Researcher: The target is elongation factor 1-beta from Methanomicrobiales: MGEVVVILKIMPESPDVDLEKLQADIRAKVSGIEDMKVEPIGFGLSAIKIAMITEDDEGAGDKIEGLFSQIPGIDRTEIESLNRLL

The starting nanobody, numbered sequentially like the target, is: QVQLVESGGALVQPGGSLRLSCAASGFPSRPLVVRWYRQAPGKEREWVAGIIWSTGRTSYEDSVKGRFTISRDDARNTVYLQMNSLKPEDTAVYYCAAQDIGEFVKGDSEWYWGQGTQVTVSS

Modeller: All structures and binding changes here are computational predictions, not experimental observations.

Researcher: What happens with Lys106 to Asp and Ser109 to Asn, both in the binder's CDR3?

Modeller: This variant is expected to be a stronger binder and becomes the running best. Lys106 sits near the target's Lys37, positive against positive, whereas Asp forms a salt bridge with it. Neither Ser nor Asn at 109 makes a lasting contact. The charge reversal is the likely cause, though the substitutions arrive together and both carry forward.

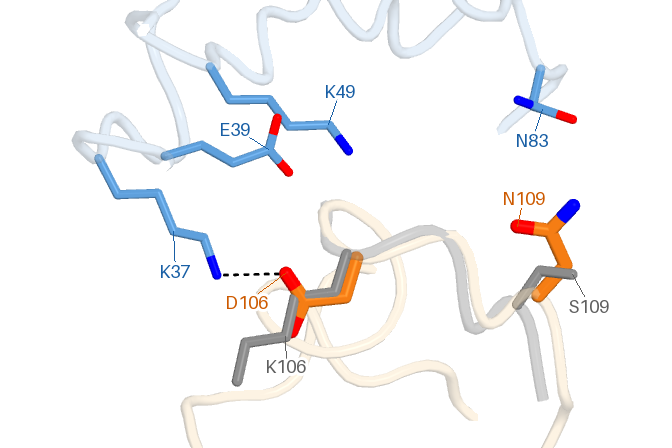
Lys106 to Asp and Ser109 to Asn near target Lys37 and Asn83, with old side chains gray, new ones orange and target residues blue. Only one of the repeated predictions is pictured each time, with dashes for its possible hydrogen bonds; a bond that most other predictions lack is treated as absent in the text.

Researcher: And Ile52 to Glu, in CDR2?

Modeller: It is predicted to bind worse, so Ile stays. Ile52 rests against the target's Glu3, Leu85 and Leu86, while the Glu variant has no reliable bound arrangement. A carboxylate probably suits neither the oily leucines nor the nearby negative charge.

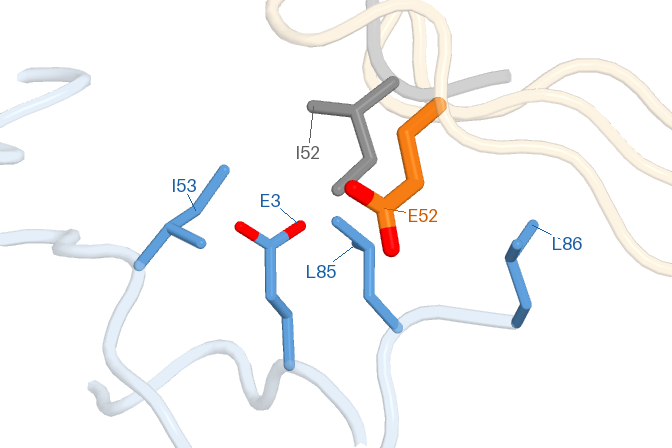
Ile52 to Glu, with target Glu3, Leu85 and Leu86.

Researcher: What about Val105 to Leu, in CDR3?

Modeller: The modelled interaction gets stronger, and Leu joins the running best. Val105 lies against target Asp35, Lys37, Lys49 and Ala51, with a backbone hydrogen bond to Lys49. Leu keeps all this and also reaches target Ile7 and Ile50, suggesting that its extra carbon fills the space over these strands more completely.

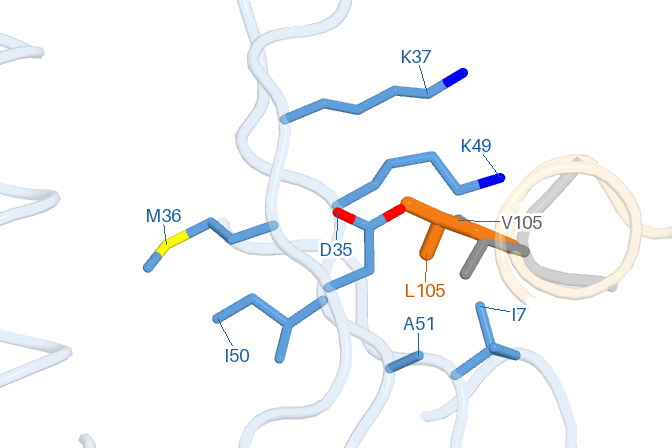
Val105 to Leu among target Ile7, Asp35, Lys37, Lys49, Ile50 and Ala51.

Researcher: How does Val33 to Lys in CDR1 fare with Gly50 to Arg in CDR2?

Modeller: The pair is predicted to destabilize the complex greatly and is dropped. Binder Val33 meets target Leu85, and Gly50 grazes target Leu86. After the change, the binder cannot be placed with confidence. Long, positive side chains may crowd the target's hydrophobic tail, but either substitution could be responsible.

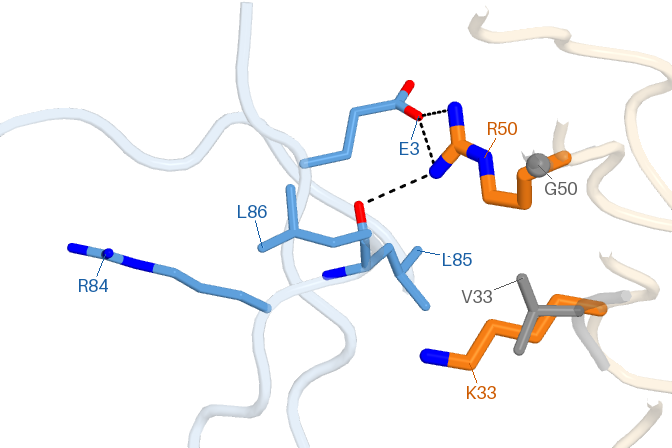
Val33 to Lys and Gly50 to Arg beside target Leu85 and Leu86.

Researcher: What does Arg57 to Thr do in CDR2?

Modeller: It is predicted to be neutral, and the running best keeps Arg. Thr still touches the target's Glu3 but gives up Arg's salt bridges to Glu3 and Glu55. Those bridges apparently add little, perhaps because water competes for the charges.

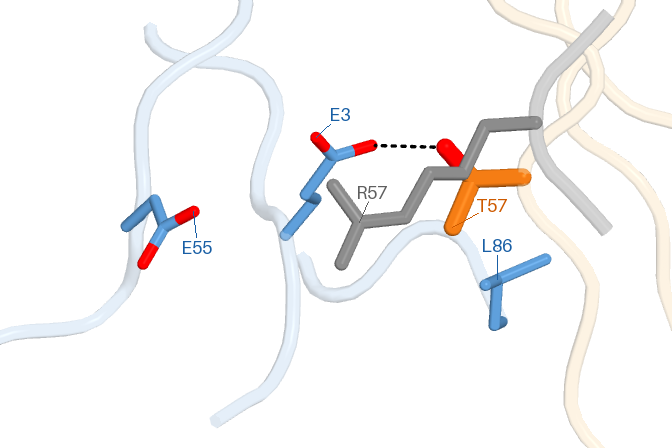
Arg57 to Thr, with target Glu3 and Glu55.

Researcher: In CDR3, what about Leu105 to Trp?

Modeller: That variant is expected to be a much weaker binder, so Leu remains. Trp covers much of the same patch but loses the contact with target Asp35 and the backbone hydrogen bond to Lys49, while binder Leu32 picks up target Glu34. The bulky ring plausibly pushes the loop's backbone away from the strand.

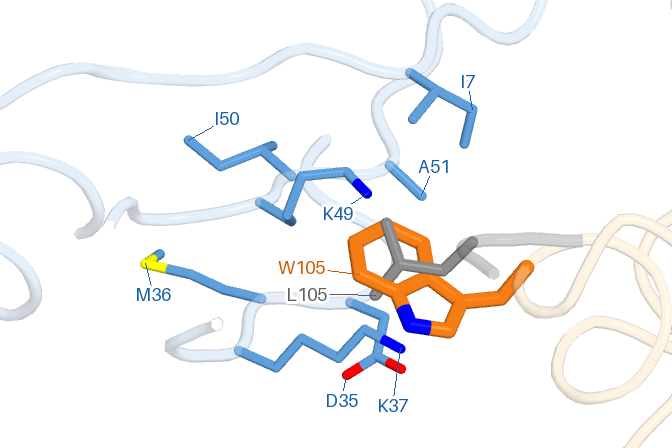
Leu105 to Trp among target Ile7, Asp35, Lys37 and Lys49.

Researcher: Suppose CDR2 takes both Ile51 to Tyr and Ser54 to Lys?

Modeller: Together they are predicted to be strongly deleterious, and neither is kept. Binder position 51 only brushes target Leu86 either way. Ser54 hydrogen-bonds to target Glu34, whereas Lys leans on Glu34 and bonds to the backbone of target Ile33. Binder Arg35 also gains a bond to target Leu86's backbone. Losing the compact serine may matter, but the contacts don't clearly explain so large a drop, and Tyr could contribute.

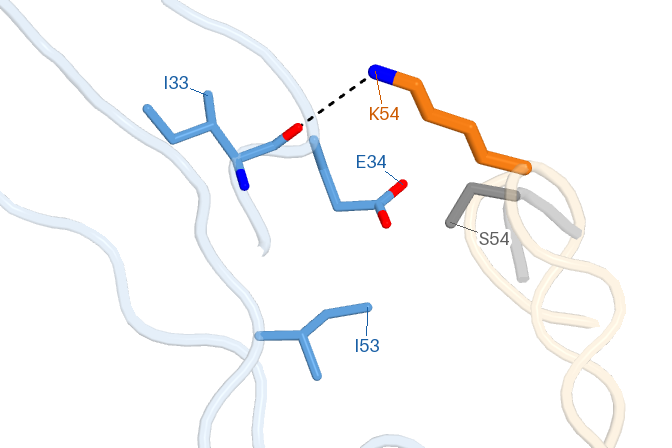
Ser54 to Lys, with target Ile33, Glu34 and Ile53.

Researcher: What follows from Asp106 to Gln, in CDR3?

Modeller: The modelled interaction gets weaker, so Asp is retained. Its salt bridge with target Lys37 gives way to a glancing contact from uncharged Gln. Because this substitution stands alone, it supports the idea that the negative charge itself is useful here.

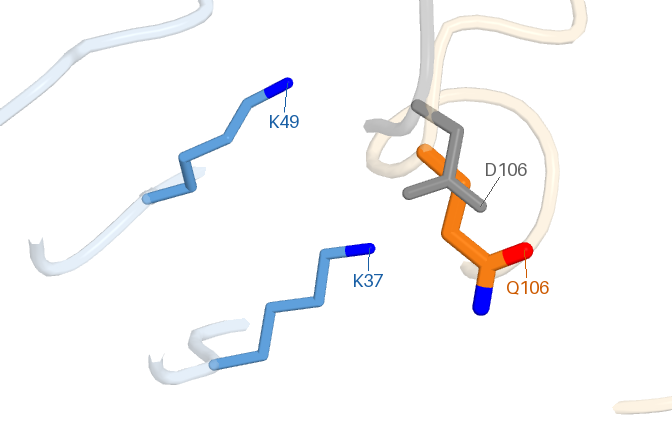
Asp106 to Gln near target Lys37 and Lys49.

Researcher: And Ile52 to Phe, in CDR2?

Modeller: It is predicted to bind far worse and is set aside. Ile fits against target Glu3, Leu85 and Leu86, but no trustworthy complex emerges with Phe. Being hydrophobic seems insufficient here, as a rigid aromatic ring is probably too large.

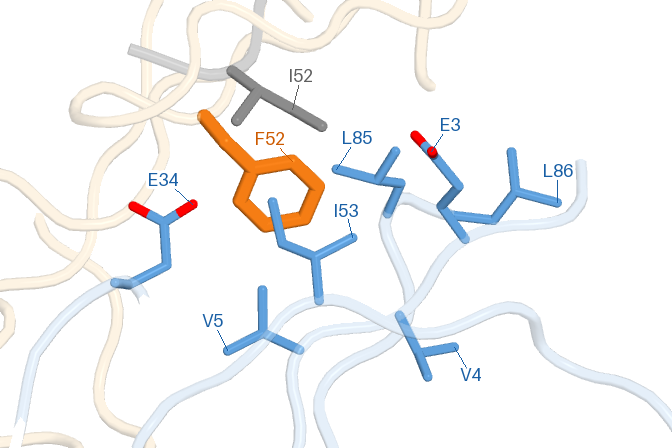
Ile52 to Phe, with target Glu3, Ile53, Leu85 and Leu86.

Researcher: In CDR1, how does Arg30 to Tyr compare?

Modeller: It is predicted to destabilize the complex, so Arg stays. Arg30 forms both a salt bridge with target Glu34 and a hydrogen bond to its backbone. Tyr hydrogen-bonds to that backbone and to the side chain, but these neutral bonds apparently cannot replace the charge pair.

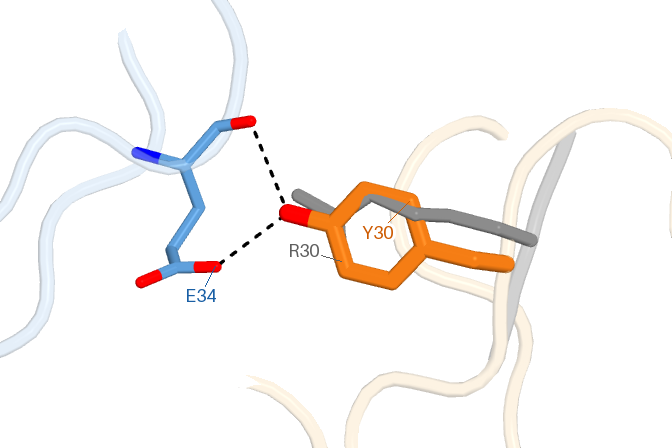
Arg30 to Tyr beside target Glu34.

Researcher: What about Arg30 to Gly with Leu32 to Asp, in the same loop?

Modeller: This is expected to be a far weaker binder and is not carried forward. The running best holds target Glu34 through Arg30 and target Leu85 through Leu32, while the variant's placement is uncertain. Gly removes a positive side chain, and Asp puts a negative one beside a hydrophobic partner. Either could hurt, and their effects can't be separated.

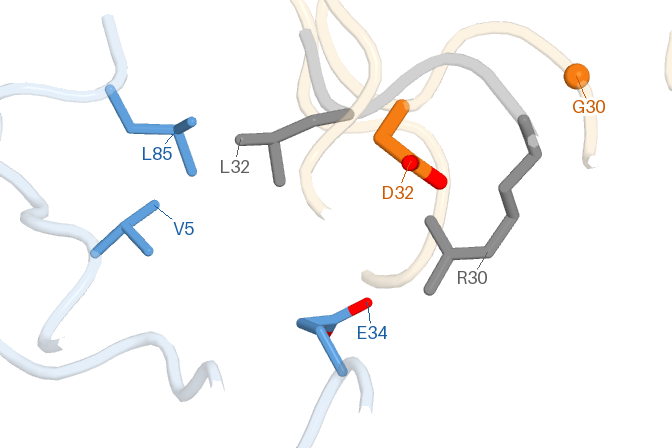
Arg30 to Gly and Leu32 to Asp, with target Val5, Glu34 and Leu85.

Researcher: What is the effect of Leu105 to Lys, in CDR3?

Modeller: It is predicted to be deleterious, leaving Leu in place. Lys loses Leu's packing and its backbone bond to target Lys49, and merely skims target Ile7 and Ser81. Other contacts shift too: binder Phe104 trades target Val5 and Asn83 for Asp35, binder Leu32 gains target Val5 and Glu34, and binder Arg30 loses its bond to Glu34's backbone. A positive charge is probably unwelcome between the target's Lys37 and Lys49.

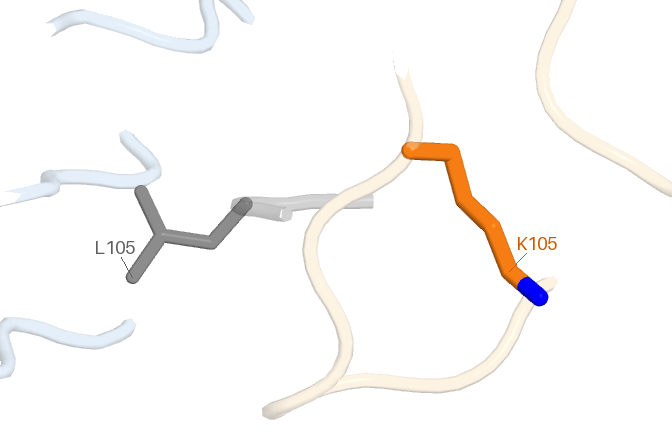
Leu105 to Lys, with the old binder overlaid on the new pose.

Researcher: And Arg57 to Met, in CDR2?

Modeller: The modelled interaction is essentially unchanged, and the running best stands. Like Thr, Met keeps contact with target Glu3 without the salt bridges to Glu3 and Glu55, again suggesting that this position needs no charge.

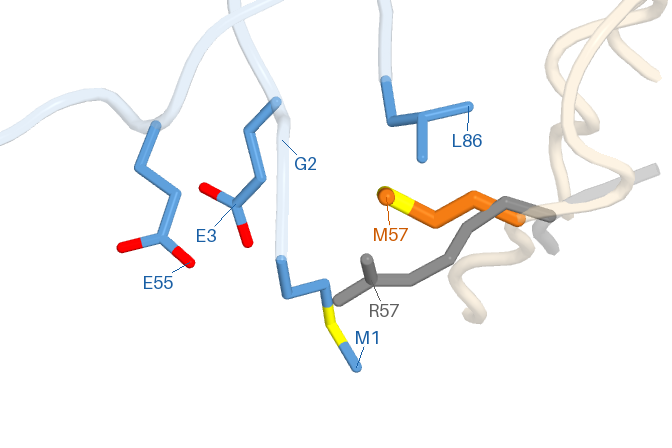
Arg57 to Met near target Glu3 and Glu55.

Researcher: How does Ser54 to Leu fare in that loop?

Modeller: It is predicted to destabilize the complex severely, so Ser is kept. Leu has no hydroxyl to replace Ser's hydrogen bond with target Glu34, and the variant finds no dependable binding mode. Taken with the variant containing Lys54, this suggests a preference for a small polar side chain.

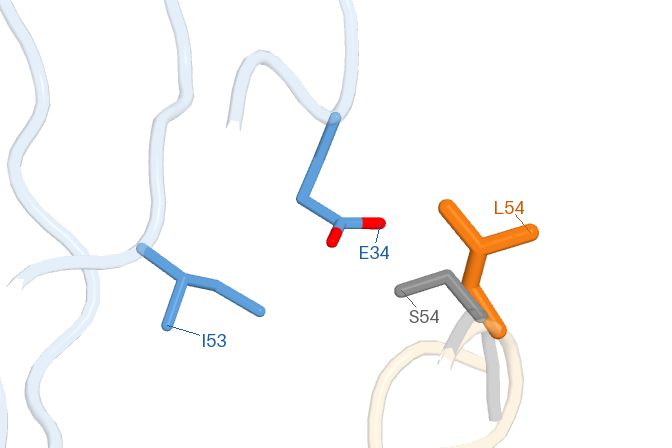
Ser54 to Leu, with target Glu34 and Ile53.

Researcher: What about nearby Ile52 to Leu?

Modeller: This substitution is predicted to be neutral, and Ile remains. Leu keeps target Glu3 and Leu86 but lets go of Leu85, which binder Phe104 now touches. An aliphatic side chain of the same size seems acceptable where Glu and Phe are not.

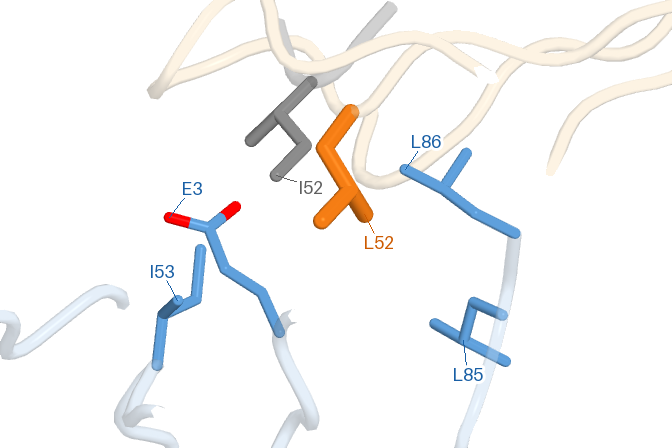
Ile52 to Leu beside target Glu3, Leu85 and Leu86.

Researcher: And Ser59 to His in CDR2, together with Asn109 to Gln in CDR3?

Modeller: The variant is predicted to bind about equally well, and neither substitution is adopted. His lies against target Leu86 as Ser does. Asn109 has only marginal contact with target Asn83, as Gln does with target Ser81 and Asn83. Little changes at the interface, which fits the outcome.

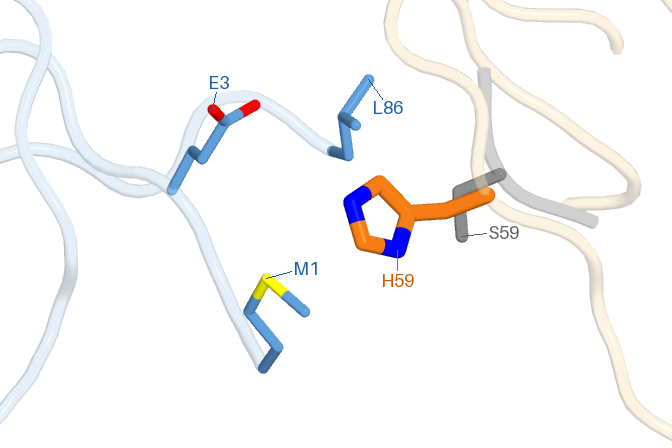
Ser59 to His, with target Met1, Glu3 and Leu86.

Researcher: What does Phe104 to Val do in CDR3?

Modeller: It is predicted to be strongly beneficial and enters the running best. Phe contacts target Val5, Ile7 and Asn83, while Val keeps only Val5. Binder Leu32 now reaches target Val5 as well, and binder Leu105 loses target Ile7. The contacts alone don't explain the gain, though a smaller side chain may let the loops settle more comfortably on the target.

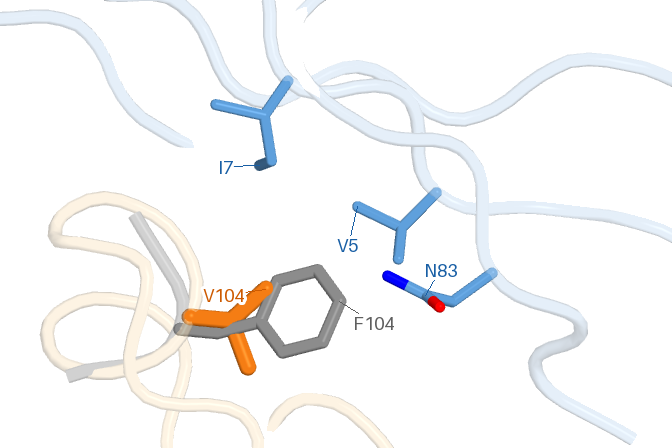
Phe104 to Val near target Val5, Ile7 and Asn83.

Researcher: With Val104 in place, what about Leu105 to Val?

Modeller: The modelled interaction gets weaker, so Leu stays. Both residues touch target Asp35, Lys37, Lys49, Ile50 and Ala51 and keep the backbone bond to Lys49, so their partners don't distinguish them. Leu may simply fit more snugly, consistent with the earlier comparison.

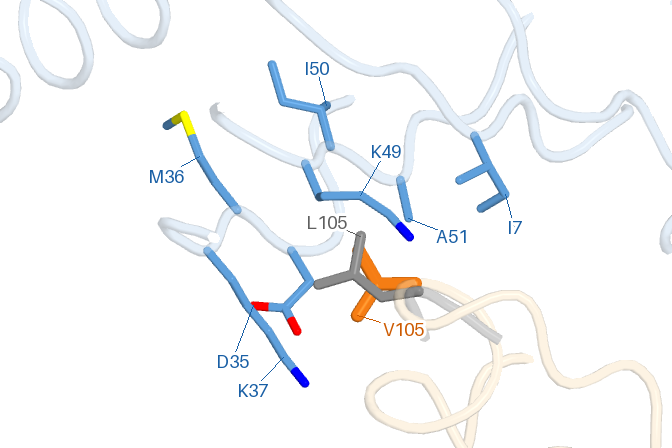
Leu105 to Val among target Asp35, Lys37, Lys49, Ile50 and Ala51.

Researcher: And Arg30 to Asn, in CDR1?

Modeller: It is predicted to bind worse, and Arg is retained. Arg's salt bridge and hydrogen bond with target Glu34 disappear, and Asn finds no consistent partner. Binder Arg35 also loses a bond to the backbone of target Arg84. Asn presumably lacks both the reach and the charge for this position.

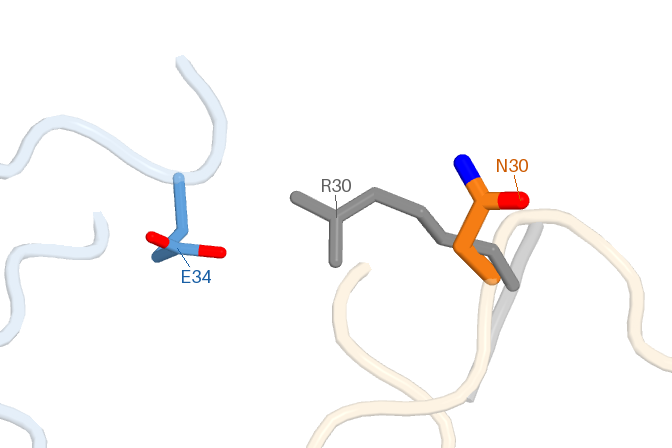
Arg30 to Asn beside target Glu34.

Researcher: Which design is best overall?

Modeller: The one carrying Phe104 to Val, Val105 to Leu, Lys106 to Asp and Ser109 to Asn. It is expected to be a much stronger binder than the start, and its interface is predicted with confidence.

Its sequence is: QVQLVESGGALVQPGGSLRLSCAASGFPSRPLVVRWYRQAPGKEREWVAGIIWSTGRTSYEDSVKGRFTISRDDARNTVYLQMNSLKPEDTAVYYCAAQDIGEVLDGDNEWYWGQGTQVTVSS

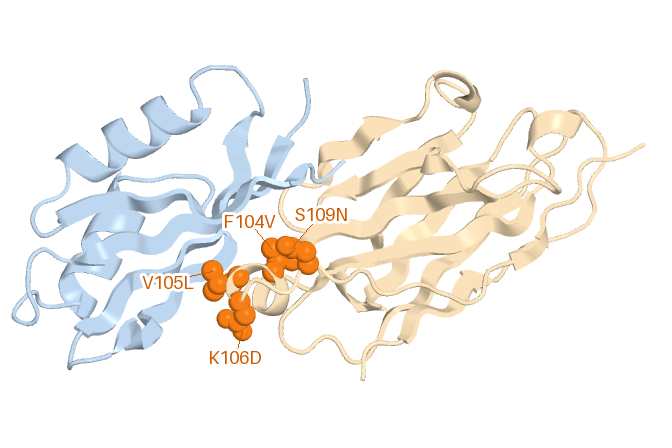
The final complex, with the target pale blue, the binder pale orange and side chains that differ from the start as orange spheres.

Researcher: What does this target want from a binder?

Modeller: In CDR3, the predictions favor a compact Val104 against target Val5, Leu105 lying across the strands with its backbone bonded to target Lys49, and a negative Asp106 facing target Lys37. Around the target's Glu34, they favor a long, positive Arg30 and a small, hydrogen-bonding Ser54. The target's terminal Leu85 and Leu86 are met by the binder's aliphatic Leu32, Val33 and Ile52, with Leu also acceptable at 52. Binder positions 57, 59 and 109 tolerate the alternatives tried.

The predictions argue against aromatic bulk at binder positions 52, 104 and 105, large side chains at 54, positive charge near the target's Lys37 and Lys49, and new charges against its leucine tail.